Q: The target is a DUF6457 domain-containing protein from Actinomycetota, possibly just one domain of it: MDNWIDELARSLGEVPLTSAEMSRLLDAAGDVAHRVERKMTPLSTFVIGCAVGRTLAGGVERTEALNDALGRLEALLPPATPDNT
The starting binder is an antibody Fv: VH: DVQLQESGPSLVKPSQTLSLTCSVTGDSITNDLWSWIRKFPGNRLEYMGYVFSEENEYYNPSLKSRISITRDTSKNQYYLDLNSVTTEDTATYYCANYSGSYWGQGTLVTVSA VL: DIVLTQSPATLSVTPGNSVSLSCRASQSVRFFLHWYQQKSHESPRLLIKYTDIRASGIPSRFSGSGSGTDFTLSINSVETEDFGMYFCQQEYGGSITFGGGTKLEIK

Structure prediction before any mutation:
Amino acid sequence: MDNWIDELARSLGEVPLTSAEMSRLLDAAGDVAHRVERKMTPLSTFVIGCAVGRTLAGGVERTEALNDALGRLEALLPPATPDNT
Amino acid sequence: DVQLQESGPSLVKPSQTLSLTCSVTGDSITNDLWSWIRKFPGNRLEYMGYVFSEENEYYNPSLKSRISITRDTSKNQYYLDLNSVTTEDTATYYCANYSGSYWGQGTLVTVSA
Amino acid sequence: DIVLTQSPATLSVTPGNSVSLSCRASQSVRFFLHWYQQKSHESPRLLIKYTDIRASGIPSRFSGSGSGTDFTLSINSVETEDFGMYFCQQEYGGSITFGGGTKLEIK
């Protein structure tokens, strides 16, 4: 639910995710789950979060930093296979 | 201040190997993925491939049997080798980082007998 | 291979007017769609990354929109320095391809 994740963000001192950020993270999680392995999904999102946090310290906006990190993830993901449909 | 500069021959004969060097200054090549792109006569662009490490590479399938992209971290350079060239490989060759934020000036390579 | 089809091939415009350039993908590239400008005798210049994020130093008259298979580059109040070639590029699903380009020229 959007309220639950927004509450989590606020309790951690973070700005809630925008709709675009949430959608792109959910798509990336699905890609990792299907093209790699489901249990790698939370690990991947944590690693991405660390990279985004480092980039923010350099003055880049969060959505831009996230998109850049997701582009790097896409370069490393194996191609989808027919048996993953 | 990242800068990229292509170098290599401007004329190559058919059936030879085209070899180009990209020299990178202002950042270590270990920090990014590094690409080769070419522009044909008639303003068509082709993404040739990139290298991140010896085990993380991408090559355009149309070139995969002929192309190699490698790097030398001690010289901060990366390279394009394109085997068995024909006149259809005549193009301006660019080096660029993966995100497309930094580009070399381009070098025209003509394949002609 | 994901084919990017750009239209129109050539677009004539009077400076000061606004234009939209189309890029259509043969299958979804989600948001992994980028726009480049290339003027004569220059290297390509990244304009828009990831559908709608302007690259550093790009004027606000350039904007991107779309998703999946249909993408648009918009240029509000075209200036004389904007004439040249425009390319879309995608990087989704283990494929990296460019569109065929749109030439923006003075009317």
Where do they meet?

A: Mainly on helical surface spanning Arg24 to Arg35 and Glu64 to Leu76, beside the loop from Leu77 to Ala80. Target residues have no prefix, H: and L: mark the heavy and light chains, and numbering is sequential along each. All structures and binding effects here are computed and await experimental testing.

Q: If H:Glu54 to Pro and L:Gly94 to Asn were adopted, would they be worth keeping?

A: Not especially; predicted binding barely changes, so the start remains the working design. Position 54 in CDR-H2 makes no lasting contact either way. In CDR-L3, glycine only grazes Glu74, whereas asparagine hydrogen-bonds to Arg35 and rests against Pro79. L:Arg30 loses its bond to the Asp27 backbone, perhaps offsetting that.

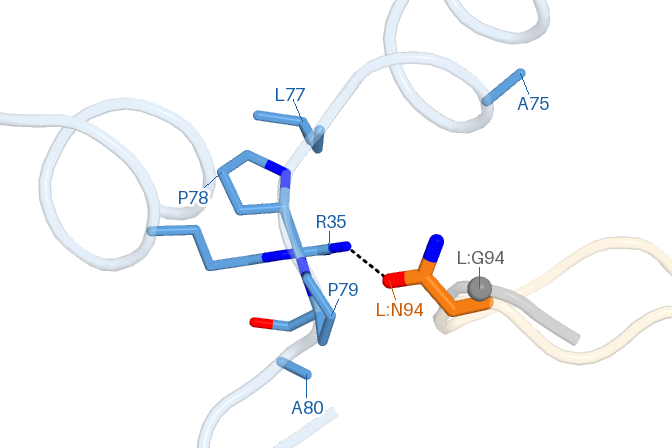
L:Gly94 to Asn near Arg35 and Pro79, with the old side chain gray, the new one orange and target residues blue. The close-ups each come from a single predicted structure, whose polar contacts are dashed; the text follows the consensus of the predictions, so the two can differ.

Q: In the model, does H:Leu33 to Val tighten or loosen the complex?

A: It loosens it greatly, leaving no reliable pose. This CDR-H1 leucine lies against Arg72, and the shorter valine may not reach.

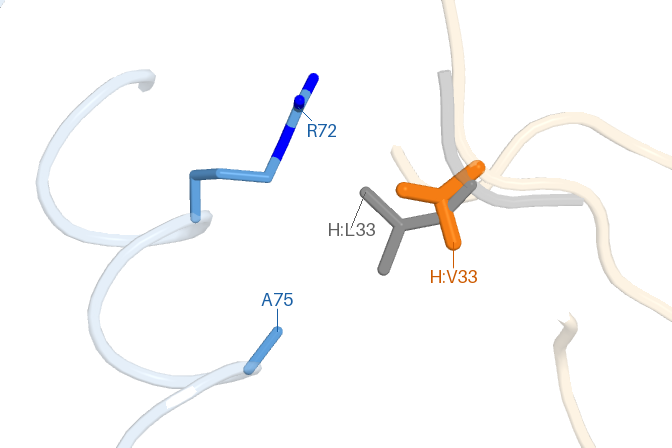
H:Leu33 to Val, overlaid on the earlier pose, with Arg72 and Ala75.

Q: Good or bad for predicted binding: L:Ala55 to Leu with L:Gly94 to Asn?

A: Very bad, and the binder cannot be placed confidently. L:Ala55 in CDR-L2 has no stable target contact. Since L:Asn94 was tolerated earlier, suspicion falls on the leucine.

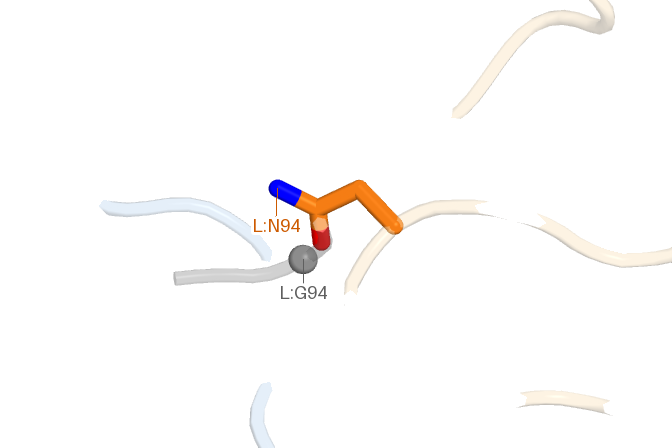
L:Gly94 to Asn, with no target residue close enough to draw.

Q: Does L:Tyr50 to Lys hurt predicted binding?

A: Yes, severely, with no dependable pose. The CDR-L2 ring covers Asn67, Asp68 and Gly71. Lysine might pair with Asp68, but probably cannot replace that broad surface.

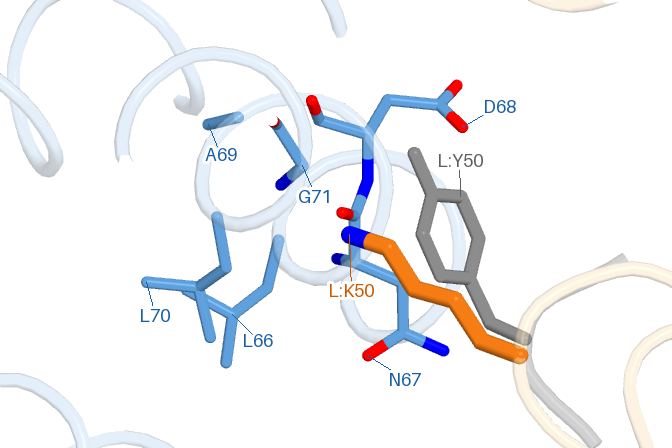
L:Tyr50 to Lys, overlaid on the earlier pose, with Asn67, Asp68 and Gly71.

Q: Would H:Tyr98 to Val with L:Gly94 to Pro be worth keeping?

A: No, predicted binding declines sharply and the pose becomes uncertain. Valine removes the CDR-H3 ring that rests on Ala75, while proline restricts the CDR-L3 backbone. Either could be responsible.

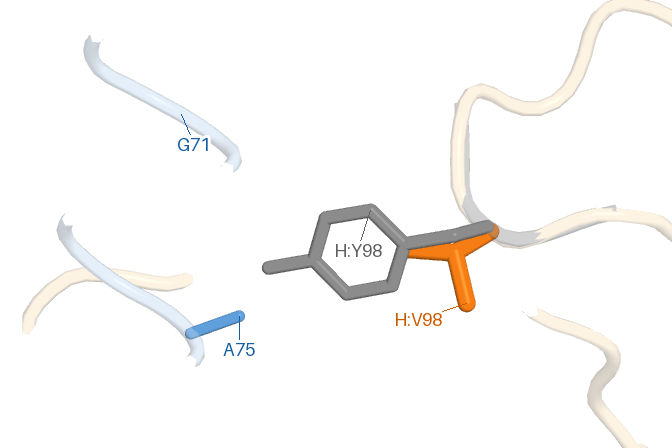
H:Tyr98 to Val, overlaid on the earlier pose, with Gly71 and Ala75.

Q: Do L:Glu91 to Ala and L:Gly94 to Asn tighten or loosen the modelled complex?

A: They tighten it, giving a new working design. In CDR-L3, the glutamate brushes Gly71 and Glu74, and alanine only Glu74, so removing the charge may ease repulsion. L:Asn94 hydrogen-bonds to Arg35 and the Leu77 backbone and lies against Pro79, while L:Arg30 loses its Asp27 backbone bond.

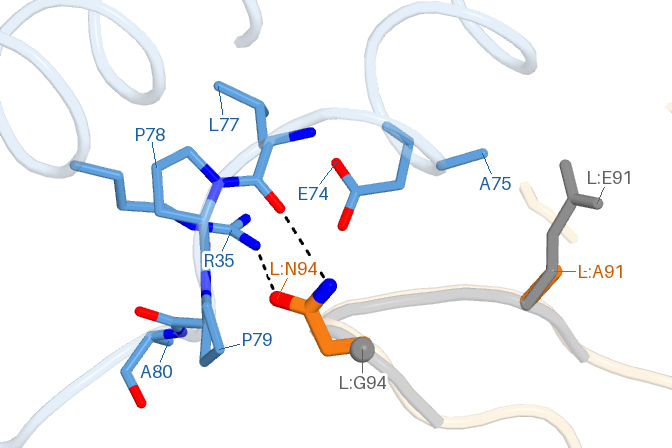
L:Glu91 to Ala and L:Gly94 to Asn, with Arg35, Glu74, Leu77 and Pro79.

Q: Good or bad in the model: H:Leu33 to Gly with L:Ile53 to Leu?

A: Very bad. In CDR-L2, leucine meets Glu64 as isoleucine did. Glycine, however, loses touch with Arg72, and the H:Asp32 salt bridge to it disappears. H:Phe52 now contacts Arg72 and L:Arg30 regains its backbone bond, but the weakened hold on Arg72 probably dominates.

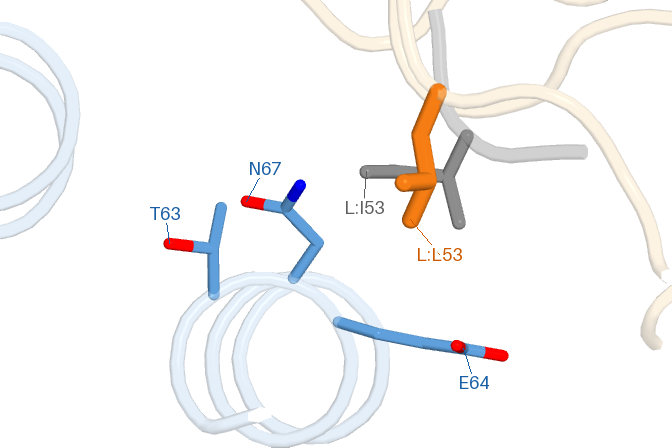
L:Ile53 to Leu, with Thr63, Glu64 and Asn67.

Q: Does H:Leu33 to Gly with L:Tyr50 to Leu hurt predicted binding?

A: Yes, heavily, and no trustworthy pose emerges. The pair removes both the leucine against Arg72 and the ring over Asn67, Asp68 and Gly71, so their effects cannot be separated.

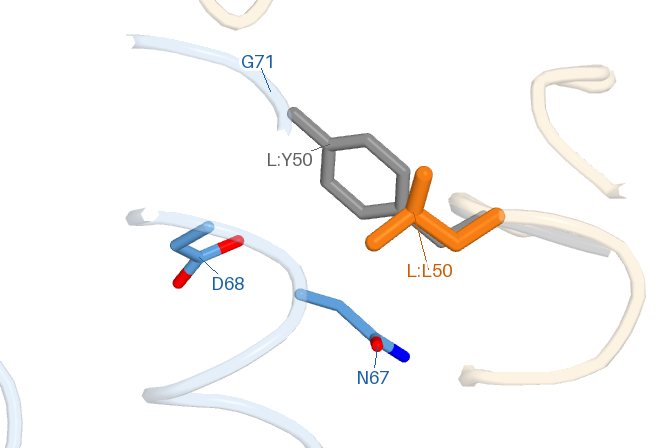
L:Tyr50 to Leu, overlaid on the earlier pose, with Asn67, Asp68 and Gly71.

Q: Would returning L:Asn94 to Gly be worthwhile?

A: Not especially; predicted binding barely changes, and asparagine stays. Glycine only skims Arg35, Glu74 and Pro79, but hydrogen bonds form elsewhere: L:Arg30 to the Asp27 backbone, L:Tyr92 to Asp31, and L:Gly93 to Ala80 between backbones. This suggests that L:Ala91 supplies most of the earlier gain.

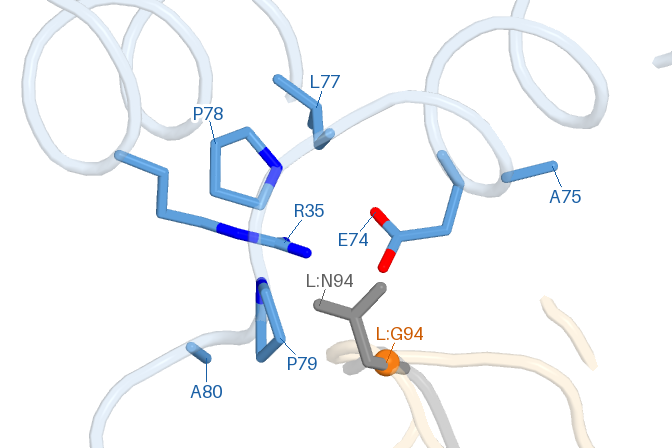
L:Asn94 to Gly, with Arg35, Glu74 and Pro79.

Q: Do H:Asp32 to Tyr and H:Tyr98 to Phe tighten or loosen the modelled complex?

A: They loosen it greatly, with no credible pose. Tyrosine removes the CDR-H1 charge that pairs with Arg72, while phenylalanine keeps a ring for Ala75 but lacks the hydroxyl. The salt bridge seems the likelier loss, though neither substitution is isolated.

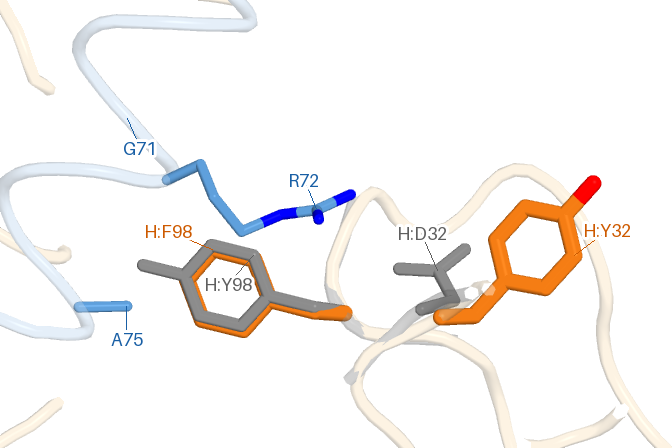
H:Asp32 to Tyr and H:Tyr98 to Phe, overlaid on the earlier pose, with Arg72 and Ala75.

Q: Good or bad for predicted binding: L:Ile53 to Thr?

A: Neither, so isoleucine stays. Both side chains rest against Glu64, suggesting that this contact does not need a strongly hydrophobic residue.

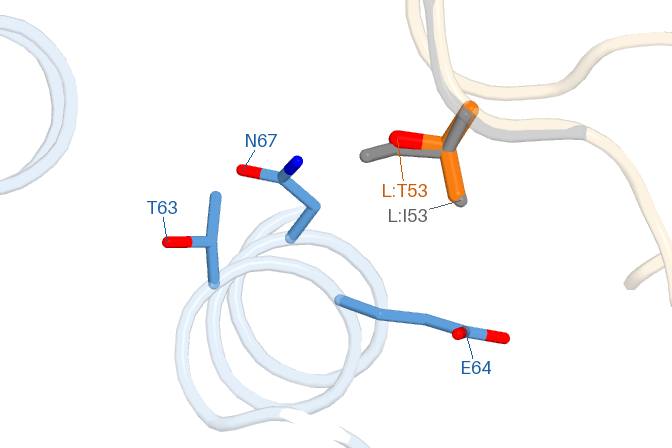
L:Ile53 to Thr, with Thr63, Glu64 and Asn67.

Q: Does L:Phe31 to Gln with L:Lys49 to Thr hurt predicted binding?

A: Yes, badly, leaving the placement uncertain. The CDR-L1 phenylalanine sits against Arg24, Asn67 and Leu70, and the framework lysine forms salt bridges with Glu64 and Asp68. Ring and charge go together, so either loss may matter.

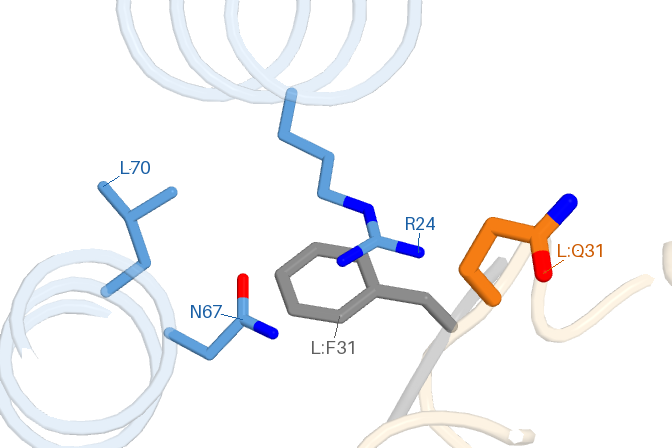
L:Phe31 to Gln, overlaid on the earlier pose, with Arg24, Asn67 and Leu70.

Q: If L:Tyr92 to Phe were adopted, would it be worth keeping?

A: Yes, predicted binding improves, and it joins the working design. Either CDR-L3 ring lies against Glu74, and H:Phe52 now touches Leu76. Dropping a hydroxyl with no target partner may make burial cheaper, but the contacts do not settle this.

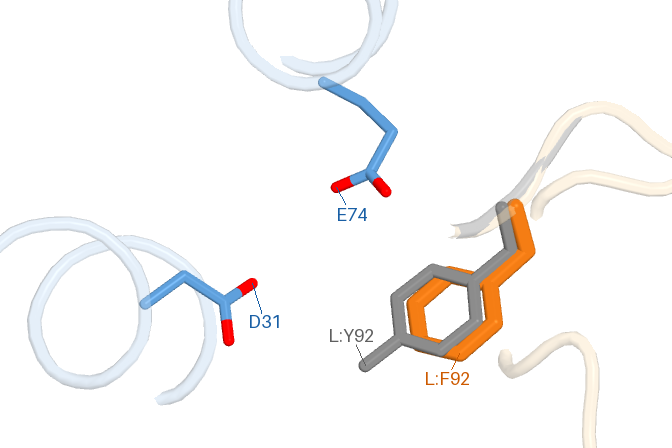
L:Tyr92 to Phe, with Asp31 and Glu74.

Q: Do L:Phe32 to Trp and L:Gly93 to His tighten or loosen the modelled complex?

A: They loosen it greatly, and no convincing pose remains. L:Phe32 in CDR-L1 fits against Gly71 and Glu74, while the L:Gly93 backbone hydrogen-bonds to Glu74. Either larger side chain could crowd this spot.

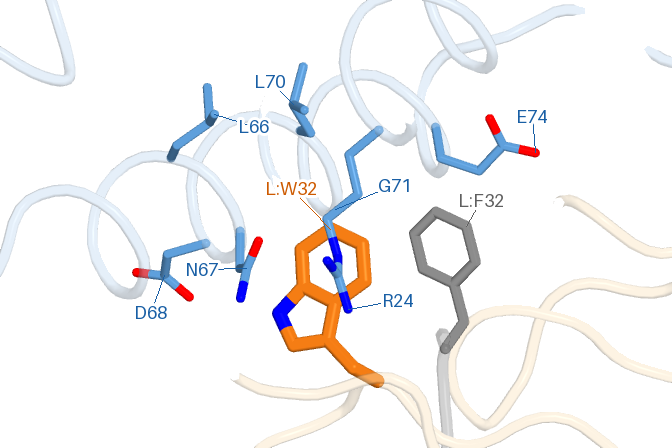
L:Phe32 to Trp, with Leu70, Gly71 and Glu74.

Q: Good or bad for predicted binding: L:Ala55 to Leu alone?

A: Very bad. Neither residue makes lasting contact with the target, so contacts offer no explanation. Extra bulk may disturb the antibody's own packing, which would also fit the earlier pair containing this substitution.

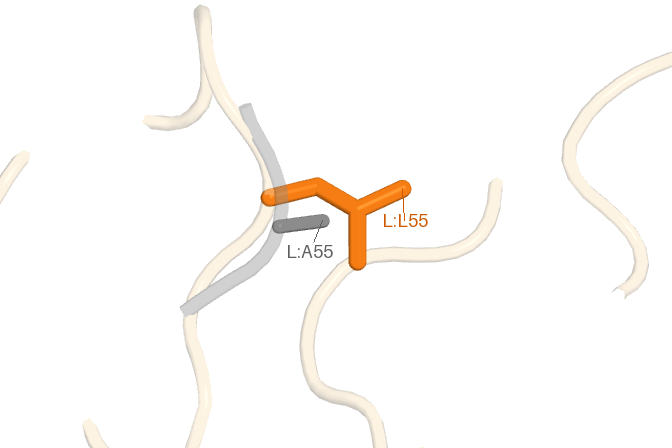
L:Ala55 to Leu, with no target residue close enough to draw.

Q: Does L:Gly93 to Asn with L:Ile96 to Val hurt predicted binding?

A: No, it helps, and both enter the working design. L:Asn93 keeps the backbone bond to Glu74, position 96 stays clear of the target, and the L:Asn94 bond to the Leu77 backbone reappears. CDR-L3 may settle more favorably, though neither substitution can take sole credit.

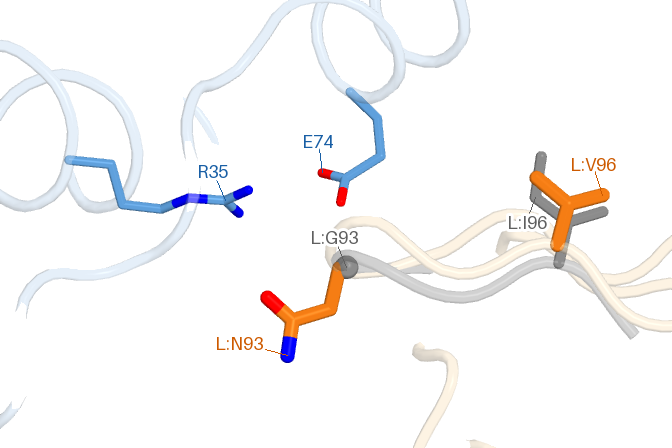
L:Gly93 to Asn and L:Ile96 to Val, with Arg35 and Glu74.

Q: Would L:Phe32 to Lys be worth keeping?

A: No, predicted binding declines sharply. Lysine trades ring packing on Gly71 and Glu74 for a salt bridge with Glu74. L:Tyr50 and L:Ile53 gain contacts with Asn67, but L:Phe31 leaves Asn67 and Leu70, and L:Tyr50 leaves Asp68. The ring apparently supports its neighbors' fit as well as its own.

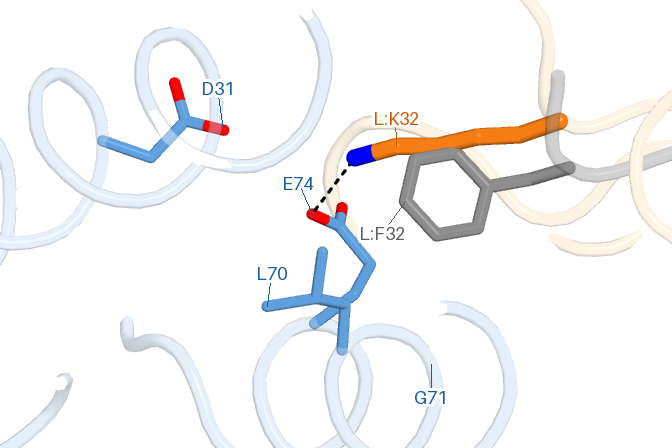
L:Phe32 to Lys, with Leu70, Gly71 and Glu74.

Q: Which design is best overall?

A: The one carrying L:Ala91, L:Phe92, L:Asn93, L:Asn94 and L:Val96, all in CDR-L3. Its interface is confidently modelled, and it is predicted to bind far better than the start: VH: DVQLQESGPSLVKPSQTLSLTCSVTGDSITNDLWSWIRKFPGNRLEYMGYVFSEENEYYNPSLKSRISITRDTSKNQYYLDLNSVTTEDTATYYCANYSGSYWGQGTLVTVSA VL: DIVLTQSPATLSVTPGNSVSLSCRASQSVRFFLHWYQQKSHESPRLLIKYTDIRASGIPSRFSGSGSGTDFTLSINSVETEDFGMYFCQQAFNNSVTFGGGTKLEIK

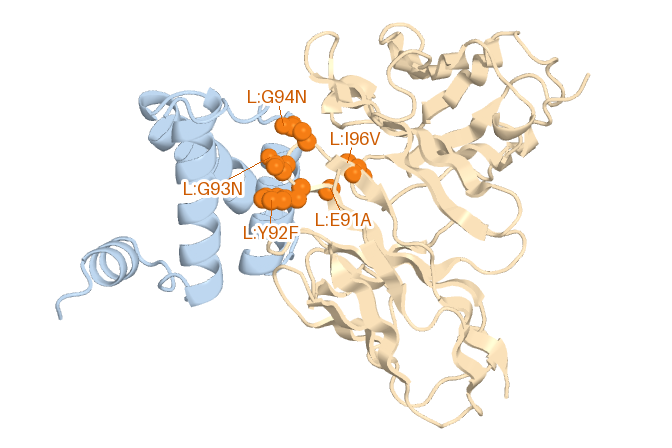
The final complex, with the target pale blue, the binder pale orange and side chains that differ from the start as orange spheres.

Q: What does this target want from a binder?

A: The predictions favor aromatic rings against the helix from Asn67 to Ala75, most clearly L:Phe32 and L:Tyr50, with L:Phe31 and H:Tyr98 supported only by paired substitutions. They favor H:Leu33 against Arg72 and, less certainly, the complementary charges of H:Asp32 for Arg72 and L:Lys49 for Glu64 and Asp68. H:Tyr50 and L:Arg30 also hold polar contacts, but are never varied.

Near Glu74, they favor a small neutral residue at L:91, phenylalanine at L:92, and a backbone hydrogen bond from L:93, where asparagine does well alongside L:Val96. L:94 accepts asparagine or glycine, and L:53 isoleucine or threonine. They argue against shortening H:Leu33, putting leucine at L:55, or exchanging a well-seated ring for lysine, even when a salt bridge results.